Biochemist: The target is bacterial stage V sporulation protein S: MDLIKVSATSRTSAVAGAIAGIFRERQSVNVQAIGASAVNQAVKALALARNYLAEDGYDVVGIPEFVDVEIDGNIRTAIRITVVQR

The starting nanobody, numbered sequentially along its chain, is: QVQLQESGGGLVQAGGSLRLSCAASGRTFILTAMGWFRQAPGKEREFVAAVSLLTGNTYYADSVKGRFTISRDNAKNTVFLQMNSLKPEDTAVYYCAGKEDFDKGLIDENFDYWGKGTQVTVSS

Here is the predicted structure of the unmutated complex.
């Protein structure tokens, strides 16, 4: 499964383009962010990608969940959003 | 604002067991993790165990794996530390800690709220 990692400094339009591009090819993509600012960018990007994909005839939704990830010997909790067709 | 209150400490012989409790009160809905740390005389405070209140996963220091179990009640306002097969080197003040920010590490001391601690003494 393709995973797009989003940071606090990610550009919303670039992430949205990546979401839409991967979704067009595979009809599924995961978007992952750690921290409030990165999550904000991820959700905004998904909102834009939803518009792009509606123009292609897709009606997509995001399903958020918490996941623990190991980074540099520590455990951090991310939000992972699974993008699928409705 | 969250207040943490430990209980259950005491004196126990090596090989024995104790169960520590930590009750959280106040704005407990802001907590994303709770954990236990300990500090022995002359040593730095060290991580013992933690549970994510978001994922339910538990994590342990290598020195206590297999002997200690962290758990919580269904309301997630109380966490417990079951300490079995206690050794003299487990003697320390045990602190309950709570974390507000979920994106930081669970295994280090970057917790936002701390209890006053409860003494555990393991005699040989």
């Amino acid at each position: 499964m393709d995973l797009i990692k989003v940071s606090a400094t990610s550009r919303t339009s670039a992430v949205a383009g990546a979401i839409a591009g991967i979704f067009r090819e595979r009809q599924s993509v995961n978007v992952q962010a750690i921290g409030a600012s990165a999550v904000n960018q991820a959700v905004k990007a998904l909102a834009l990608a939803r518009n792009y994909l509606a123009e292609d005839g897709y009606d997509v939704v995001g399903i958020p969940e918490f996941v623990d990830v190991e980074i540099d010997g520590n455990i951090r909790t991310a939000i992972r959003i699974t993008v699928v067709q409705r | 604002q969250v207040q943490l209150q430990e209980s259950g400490g005491g004196l126990v012989q090596a090989g024995g067991s104790l169960r520590l409790s930590c009750a959280a009160s106040g704005r407990t809905f802001i907590l994303t993790a709770m954990g236990w740390f300990r500090q022995a005389p002359g040593k730095e405070r060290e991580f013992v165990a933690a549970v994510s209140l978001l994922t339910g996963n538990t994590y342990y220091a290598d020195s206590v794996k297999g002997r200690f179990t962290i758990s919580r009640d269904n309301a997630k306002n109380t966490v417990f530390l079951q300490m079995n097969s206690l050794k003299p080197e487990d003697t320390a003040v045990y602190y309950c800690a709570g974390k507000e920010d979920f994106d930081k590490g669970l295994i280090d001391e970057n917790f936002d709220y701390w209890g006053k601690g409860t003494q555990v003494t393991v005699s040989s």

Structural biologist: All structures and binding effects here are model predictions, so experiments might show something different.

Biochemist: Is the binder mutant p.Asp103Asn + p.Gly105Lys + p.Ile107Phe predicted to be stronger or weaker than the starting template?

Structural biologist: Much weaker. In the template's CDR3, Asp103 lies against target Ile34 and Gly35, Gly105 grazes target Asn74 through Arg76, and Ile107 makes a backbone hydrogen bond to target Asn74. The mutant has no reliable placement. Removing an acid and adding a base near Arg76 could be unfavorable, but the edits can't be separated.

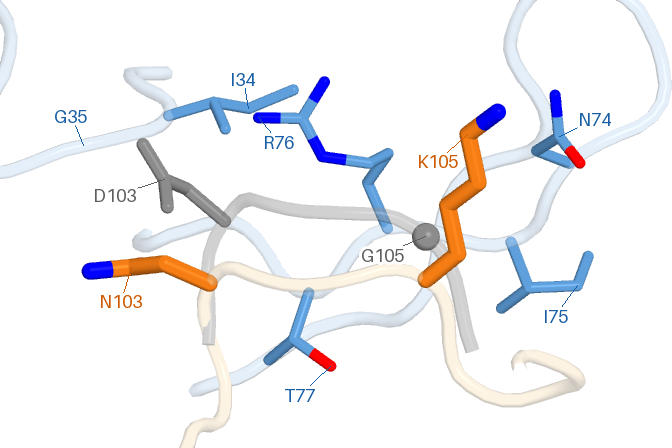
Binder edits p.Asp103Asn and p.Gly105Lys near target Ile34, Gly35 and Arg76, with old side chains gray, new ones orange and target residues blue. Here and below, any dashes link polar atoms that lie close in one sampled model; the text goes by what most predictions agree on, which may be fewer bonds.

Biochemist: How does p.Tyr59Met + p.Leu106Asp + p.Asp108Ser alter the predicted interaction?

Structural biologist: It is greatly diminished. Binder Tyr59, in CDR2, and Leu106, in CDR3, both rest on target Ile75, while Tyr59 hydrogen-bonds to target Asp68 and binder Asp108 to target Asn74. The new arrangement is uncertain, though a charge beside greasy Ile75 seems a poor match.

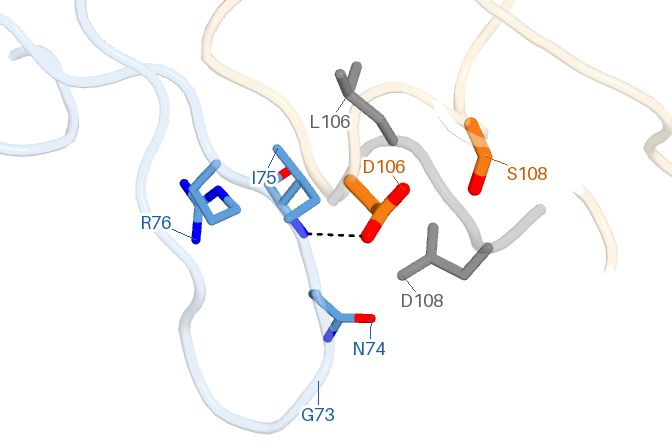
Binder edits p.Leu106Asp and p.Asp108Ser near target Asn74 and Ile75.

Biochemist: Would p.Tyr59Trp + p.Gly105Leu + p.Leu106Val be expected to lose grip?

Structural biologist: Yes, considerably, and no dependable pose emerges. Binder Leu106 normally pairs its backbone with that of target Ile75. Branched valine and added bulk at 59 and 105 might disturb that fit.

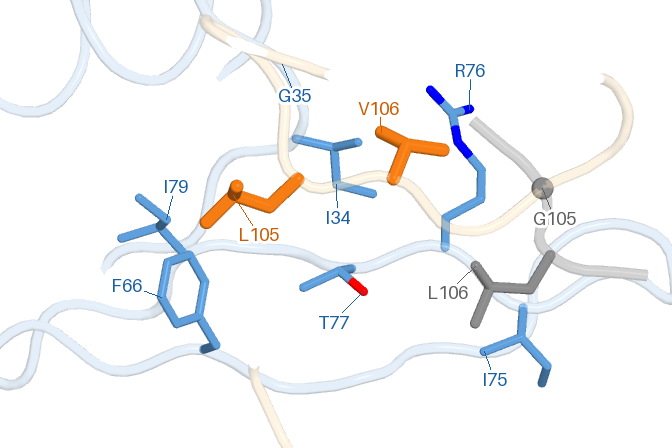
Binder edits p.Gly105Leu and p.Leu106Val near target Ile75 and Arg76, with the mutant superimposed on the template's pose.

Biochemist: Can I order p.Leu54Ile + p.Tyr59Val + p.Leu106Gly without worrying about losing binding?

Structural biologist: No, predicted binding drops steeply. Binder Leu54, in CDR2, leans on target Phe66, and the other edits shrink the side chains covering target Ile75. Lost hydrophobic contact is plausible, but the mutant's position is too uncertain to tell.

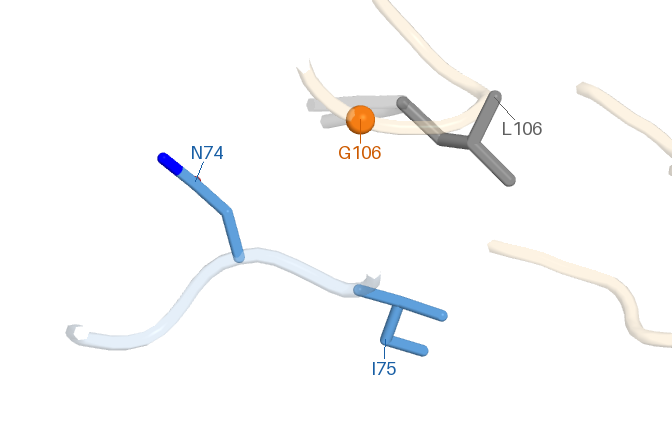
Binder edit p.Leu106Gly beside target Asn74 and Ile75.

Biochemist: True or false: p.Tyr59Gln + p.Asp103Glu + p.Asp108Tyr is predicted to favor binding.

Structural biologist: False; it strongly disfavors it. The binder loses its ring over target Ile75, lengthens the acid beside target Gly35 and replaces a hydrogen-bond partner of target Asn74. Without a trustworthy pose, I can't say which matters.

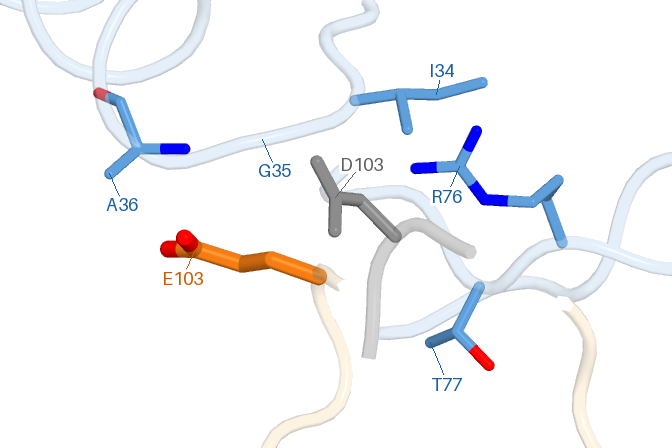
Binder edit p.Asp103Glu near target Ile34, Gly35 and Arg76.

Biochemist: Is p.Phe102Trp a stronger or weaker binder in the model?

Structural biologist: Stronger, and it becomes the template. In CDR3, Phe102 contacts target Thr77 and Ile79. Tryptophan also reaches target Phe66 and Ala78 on the strands, Gly35 in a loop and Val39 on a helix, so its larger ring probably fills this mostly nonpolar hollow better. Binder Asp103 gains a salt bridge to target Arg76, although backbone hydrogen bonds from binder 102, 106 and 107 are lost.

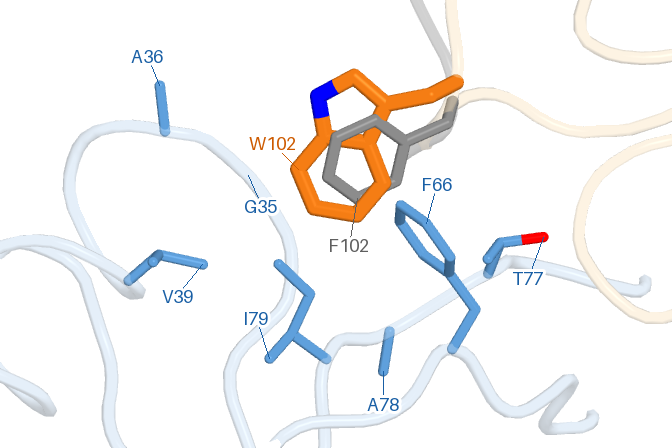
Binder edit p.Phe102Trp among target Gly35, Val39, Phe66, Thr77 and Ile79.

Biochemist: What does p.Trp102Met do to the modelled interaction?

Structural biologist: It diminishes it. Of tryptophan's target partners, methionine keeps only Phe66, and the salt bridge goes too. The backbone bonds of binder 106 and 107 return, but apparently can't make up for losing a broad, rigid ring.

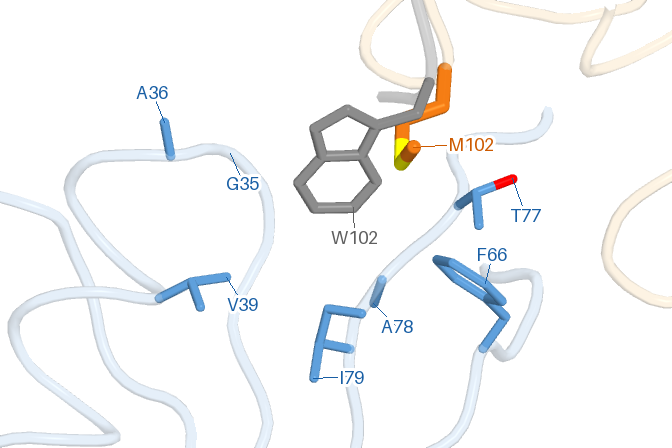
Binder edit p.Trp102Met near target Val39, Phe66 and Ile79.

Biochemist: Would p.Gly56Asn + p.Tyr59Phe + p.Lys104Thr loosen the predicted grip?

Structural biologist: No, it stays about the same, and so does the template. Binder Phe59 still lies against target Asp68 and Ile75, without tyrosine's hydrogen bond, suggesting that the hydroxyl is dispensable. Binder 56 makes no lasting contact and 104 only skims target Arg76, before and after. The salt bridge from binder Asp103 disappears.

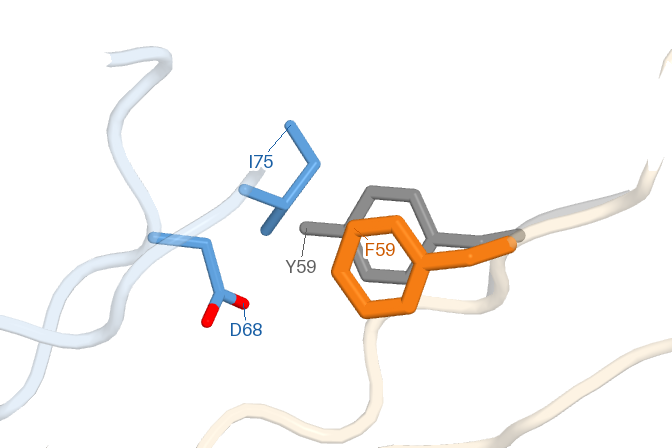
Binder edit p.Tyr59Phe beside target Asp68 and Ile75.

Biochemist: Is p.Leu54Tyr + p.Asp103Ser + p.Gly105Thr safe to order without losing binding?

Structural biologist: No, binding is expected to drop. Binder Tyr54 still meets target Phe66, and Thr105 gains contact with target Asn74 and Arg76. Binder Ser103 keeps the backbone bond to Arg76, but loses the salt bridge and trades target Gly35 for Ile34. The missing charge may contribute.

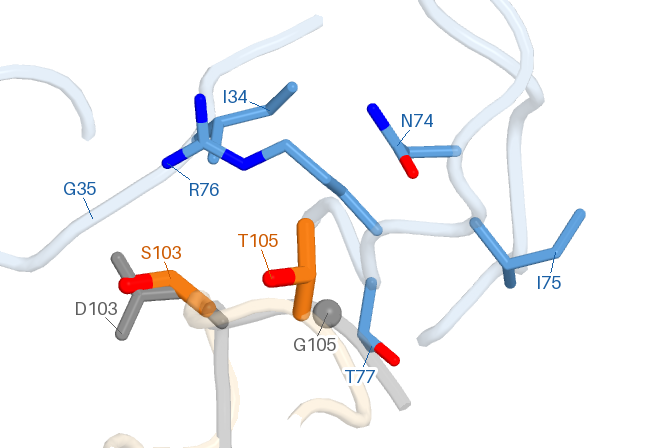
Binder edits p.Asp103Ser and p.Gly105Thr near target Ile34, Asn74 and Arg76.

Biochemist: True or false: the model favors p.Thr55Leu + p.Tyr59Trp + p.Asp103Val over the template.

Structural biologist: False; predicted binding is far poorer, with no settled pose. Binder Thr55, in CDR2, sits along target Phe66, Val67 and Asp68 and hydrogen-bonds to that aspartate. The edits remove its hydroxyl, that of Tyr59 and the charge facing target Arg76, perhaps leaving those charged target residues poorly partnered.

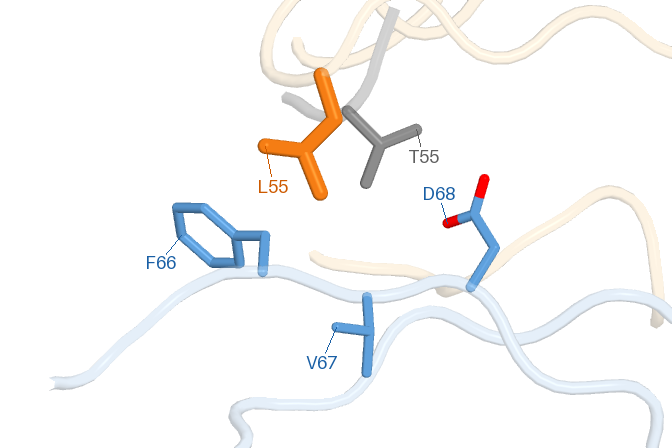
Binder edit p.Thr55Leu near target Phe66, Val67 and Asp68, with the mutant superimposed on the template's pose.

Biochemist: Does p.Ile30Ser + p.Asn57Ser + p.Trp102Gly come out stronger or weaker?

Structural biologist: Far weaker in the prediction. Binder Gly102 makes a backbone bond with target Thr77 but has no side chain to fill the hollow, the likeliest cause. The salt bridge goes, while the backbone bonds of binder 106 and 107 return. In CDR2, Ser57 loses asparagine's hydrogen bond to target Asp68; CDR1 position 30 has no stable contact either way.

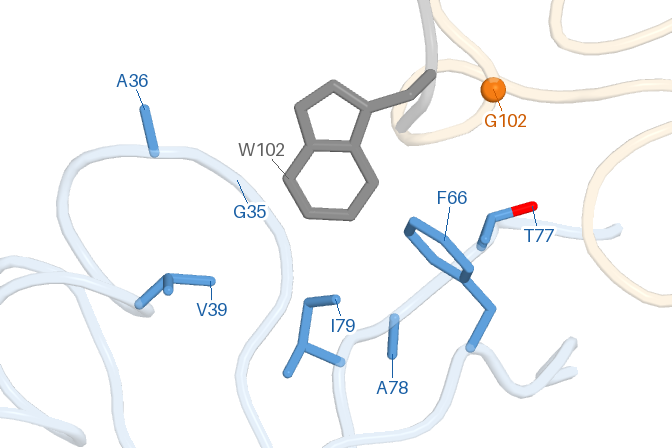
Binder edit p.Trp102Gly near target Val39, Phe66, Thr77 and Ile79.

Biochemist: How does p.Asp103Asn alone change the computed interaction?

Structural biologist: The interaction is diminished. Asparagine keeps the contact with target Gly35 and the backbone bond to target Arg76, but cannot form the salt bridge. The shapes are so similar that the negative charge appears to be what helps.

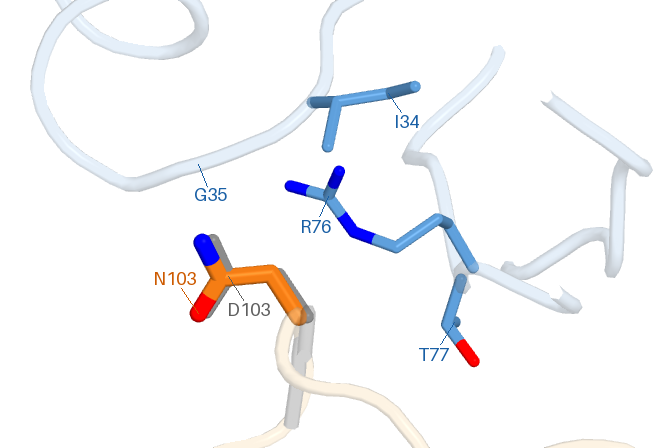
Binder edit p.Asp103Asn near target Gly35 and Arg76.

Biochemist: Would p.Tyr59Phe + p.Lys104Thr + p.Gly105Glu lose grip in the model?

Structural biologist: No, its predicted grip tightens, making it the template. Binder Glu105 lies against target Asn74 and Arg76, where glycine offered little, and binder Leu106 regains its backbone pairing with target Ile75. Phe59 again gives up only the hydrogen bond, and Thr104 stays marginal. Those two edits were neutral alongside p.Gly56Asn, which points to glutamate without isolating it. Binder Asp103 loses its salt bridge, so overall negative charge near Arg76 may matter more than that particular pairing.

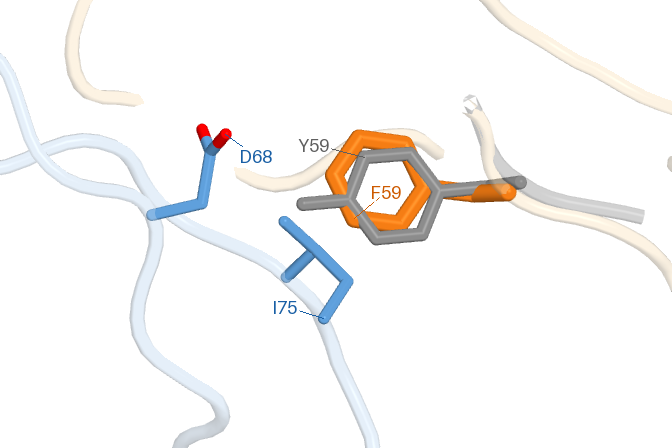
Binder edit p.Tyr59Phe against target Asp68 and Ile75.

Biochemist: Can I order p.Trp102Phe on this template and expect to keep binding?

Structural biologist: No, predicted binding falls sharply, and the placement becomes unreliable. Phenylalanine does give a defined pose in the starting design, so this template seems more dependent on tryptophan's reach across to target Val39 and Phe66.

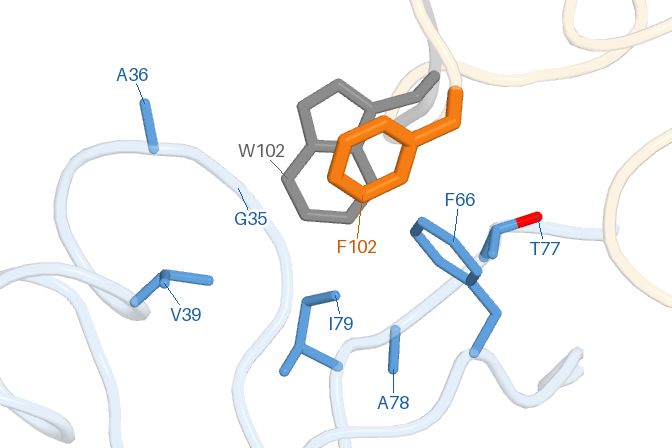
Binder edit p.Trp102Phe near target Val39, Phe66 and Ile79.

Biochemist: True or false: p.Leu53Phe + p.Asp101Arg + p.Glu109Ala should favor binding.

Structural biologist: True, by prediction, and it takes over as the template. Binder 53, in CDR2, and 101 and 109, in CDR3, make no persistent target contact before or after. The contacts don't explain the gain; an effect on loop shape is only a guess.

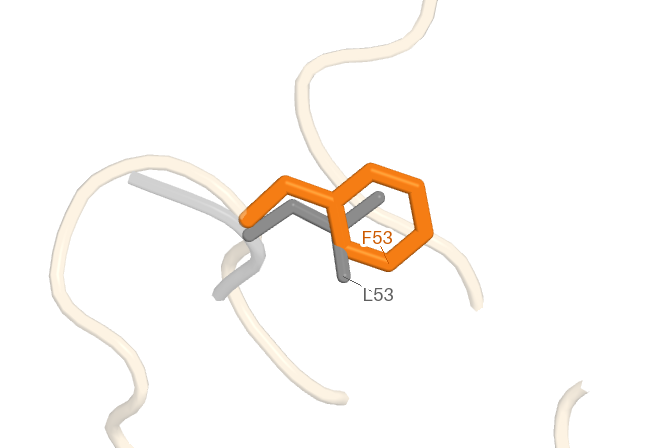
Binder edit p.Leu53Phe, with no target residue near enough to draw.

Biochemist: Is p.Leu54Tyr + p.Thr55Lys + p.Phe59Asn predicted to be stronger or weaker?

Structural biologist: Much weaker, with no credible pose. Binder Leu54, Thr55 and Phe59 together cover target Phe66 through Asp68, plus Ile75. Lysine might seem a partner for Asp68, but its length may not suit threonine's site, and asparagine offers Ile75 little hydrophobic surface.

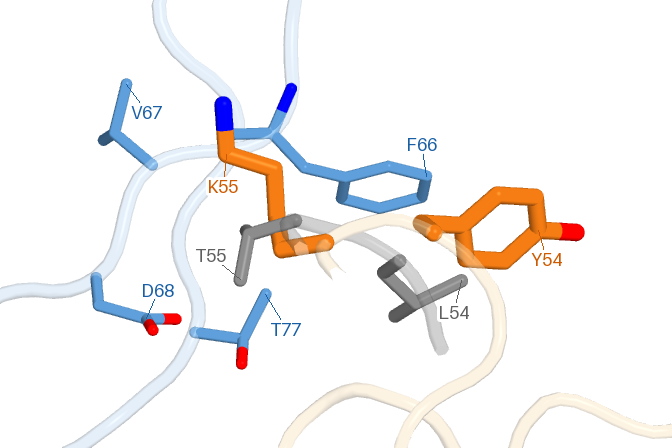
Binder edits p.Thr55Lys and p.Leu54Tyr near target Phe66, Val67 and Asp68.

Biochemist: How does p.Leu54Phe + p.Phe59Tyr + p.Leu106Ile affect the modelled interaction?

Structural biologist: It is greatly diminished. Binder Phe54 still meets target Phe66, Tyr59 restores the hydrogen bond to target Asp68, and Glu105 gains one to target Asn74. Binder Ile106 keeps the backbone pairing with target Ile75 but loses leucine's packing there. That loss, or an awkward ring at 54, may outweigh the new bonds.

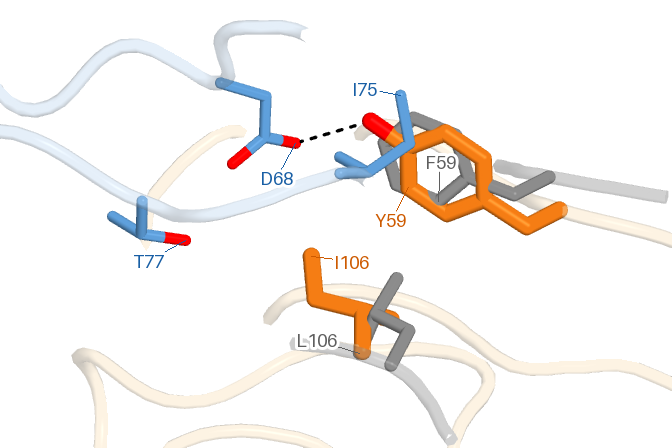
Binder edits p.Phe59Tyr and p.Leu106Ile near target Asp68 and Ile75.

Biochemist: Would p.Leu54Pro + p.Phe59Asn + p.Leu106Pro be expected to lose its hold?

Structural biologist: Yes, badly, and its position is unresolved. The template's side chains against target Phe66 and Ile75 are all replaced at these sites. Proline also restricts the backbone and lacks an amide hydrogen, which could spoil binder 106's pairing with Ile75.

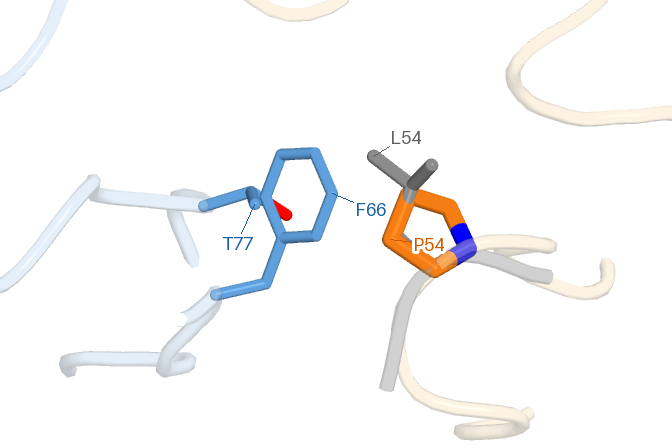
Binder edit p.Leu54Pro near target Phe66 and Thr77.

Biochemist: Can I order p.Leu54Phe + p.Thr55Val + p.Glu105Asp without risking binding?

Structural biologist: No, a large drop is predicted. Binder Phe54 and Val55 keep their packing partners, but valine cannot hydrogen-bond to target Asp68. Meanwhile, binder Asp105 gains a hydrogen bond to target Asn74 and a salt bridge to Arg76, and binder Ser52 and Trp102 gain bonds to target Asp68 and Thr77, respectively. The contacts leave the size of the drop unexplained, though the lost hydroxyl and the bulk at 54 are suspects.

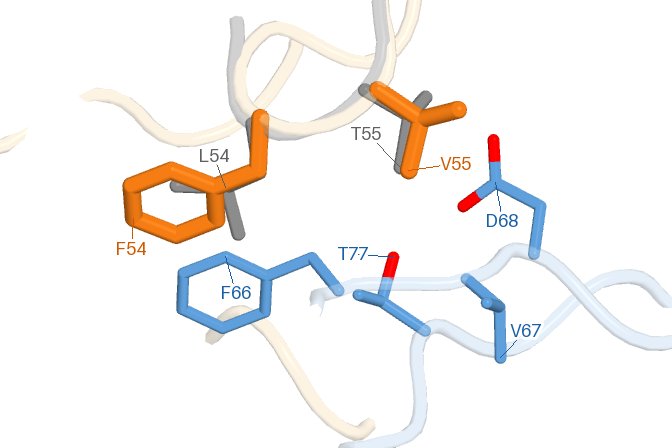
Binder edits p.Thr55Val and p.Leu54Phe near target Phe66, Val67 and Asp68.

Biochemist: Which design is best overall?

Structural biologist: The template carrying p.Leu53Phe + p.Tyr59Phe + p.Asp101Arg + p.Phe102Trp + p.Lys104Thr + p.Gly105Glu + p.Glu109Ala. It is predicted to bind far better than the start, with a confidently modelled interface.

Its sequence is: QVQLQESGGGLVQAGGSLRLSCAASGRTFILTAMGWFRQAPGKEREFVAAVSFLTGNTFYADSVKGRFTISRDNAKNTVFLQMNSLKPEDTAVYYCAGKERWDTELIDANFDYWGKGTQVTVSS

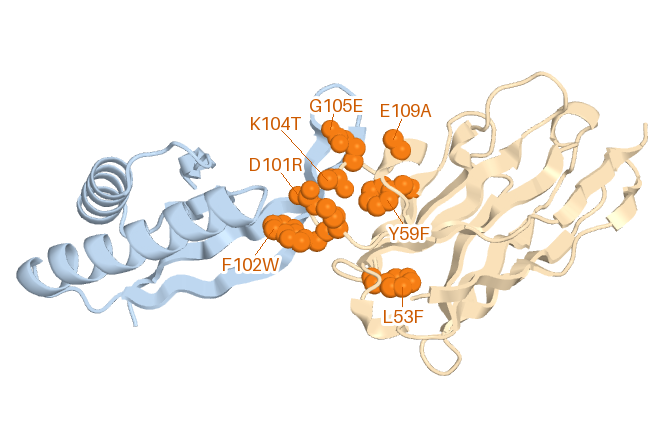
The whole final complex, with the target pale blue, the binder pale orange and side chains that differ from the start as orange spheres.

Biochemist: What does this target want from a binder?

Structural biologist: The predictions most clearly favor tryptophan at binder 102, spanning the hollow around target Gly35, Val39, Phe66 and Ile79; smaller residues do worse. They also favor acids near target Arg76: aspartate at binder 103 and probably glutamate at 105.

The remaining preferences are less certain, since they come from combined edits. Target Ile75 appears to suit leucine at binder 106, with its backbone free to pair, and a phenylalanine or tyrosine ring at 59. Target Phe66 suits leucine at binder 54, and target Asp68 suits small hydrogen-bond donors, binder Thr55 and Asn57. The predictions argue against shrinking 102, neutralizing 103, putting rings at 54, or trading hydrophobic fit for extra hydrogen bonds.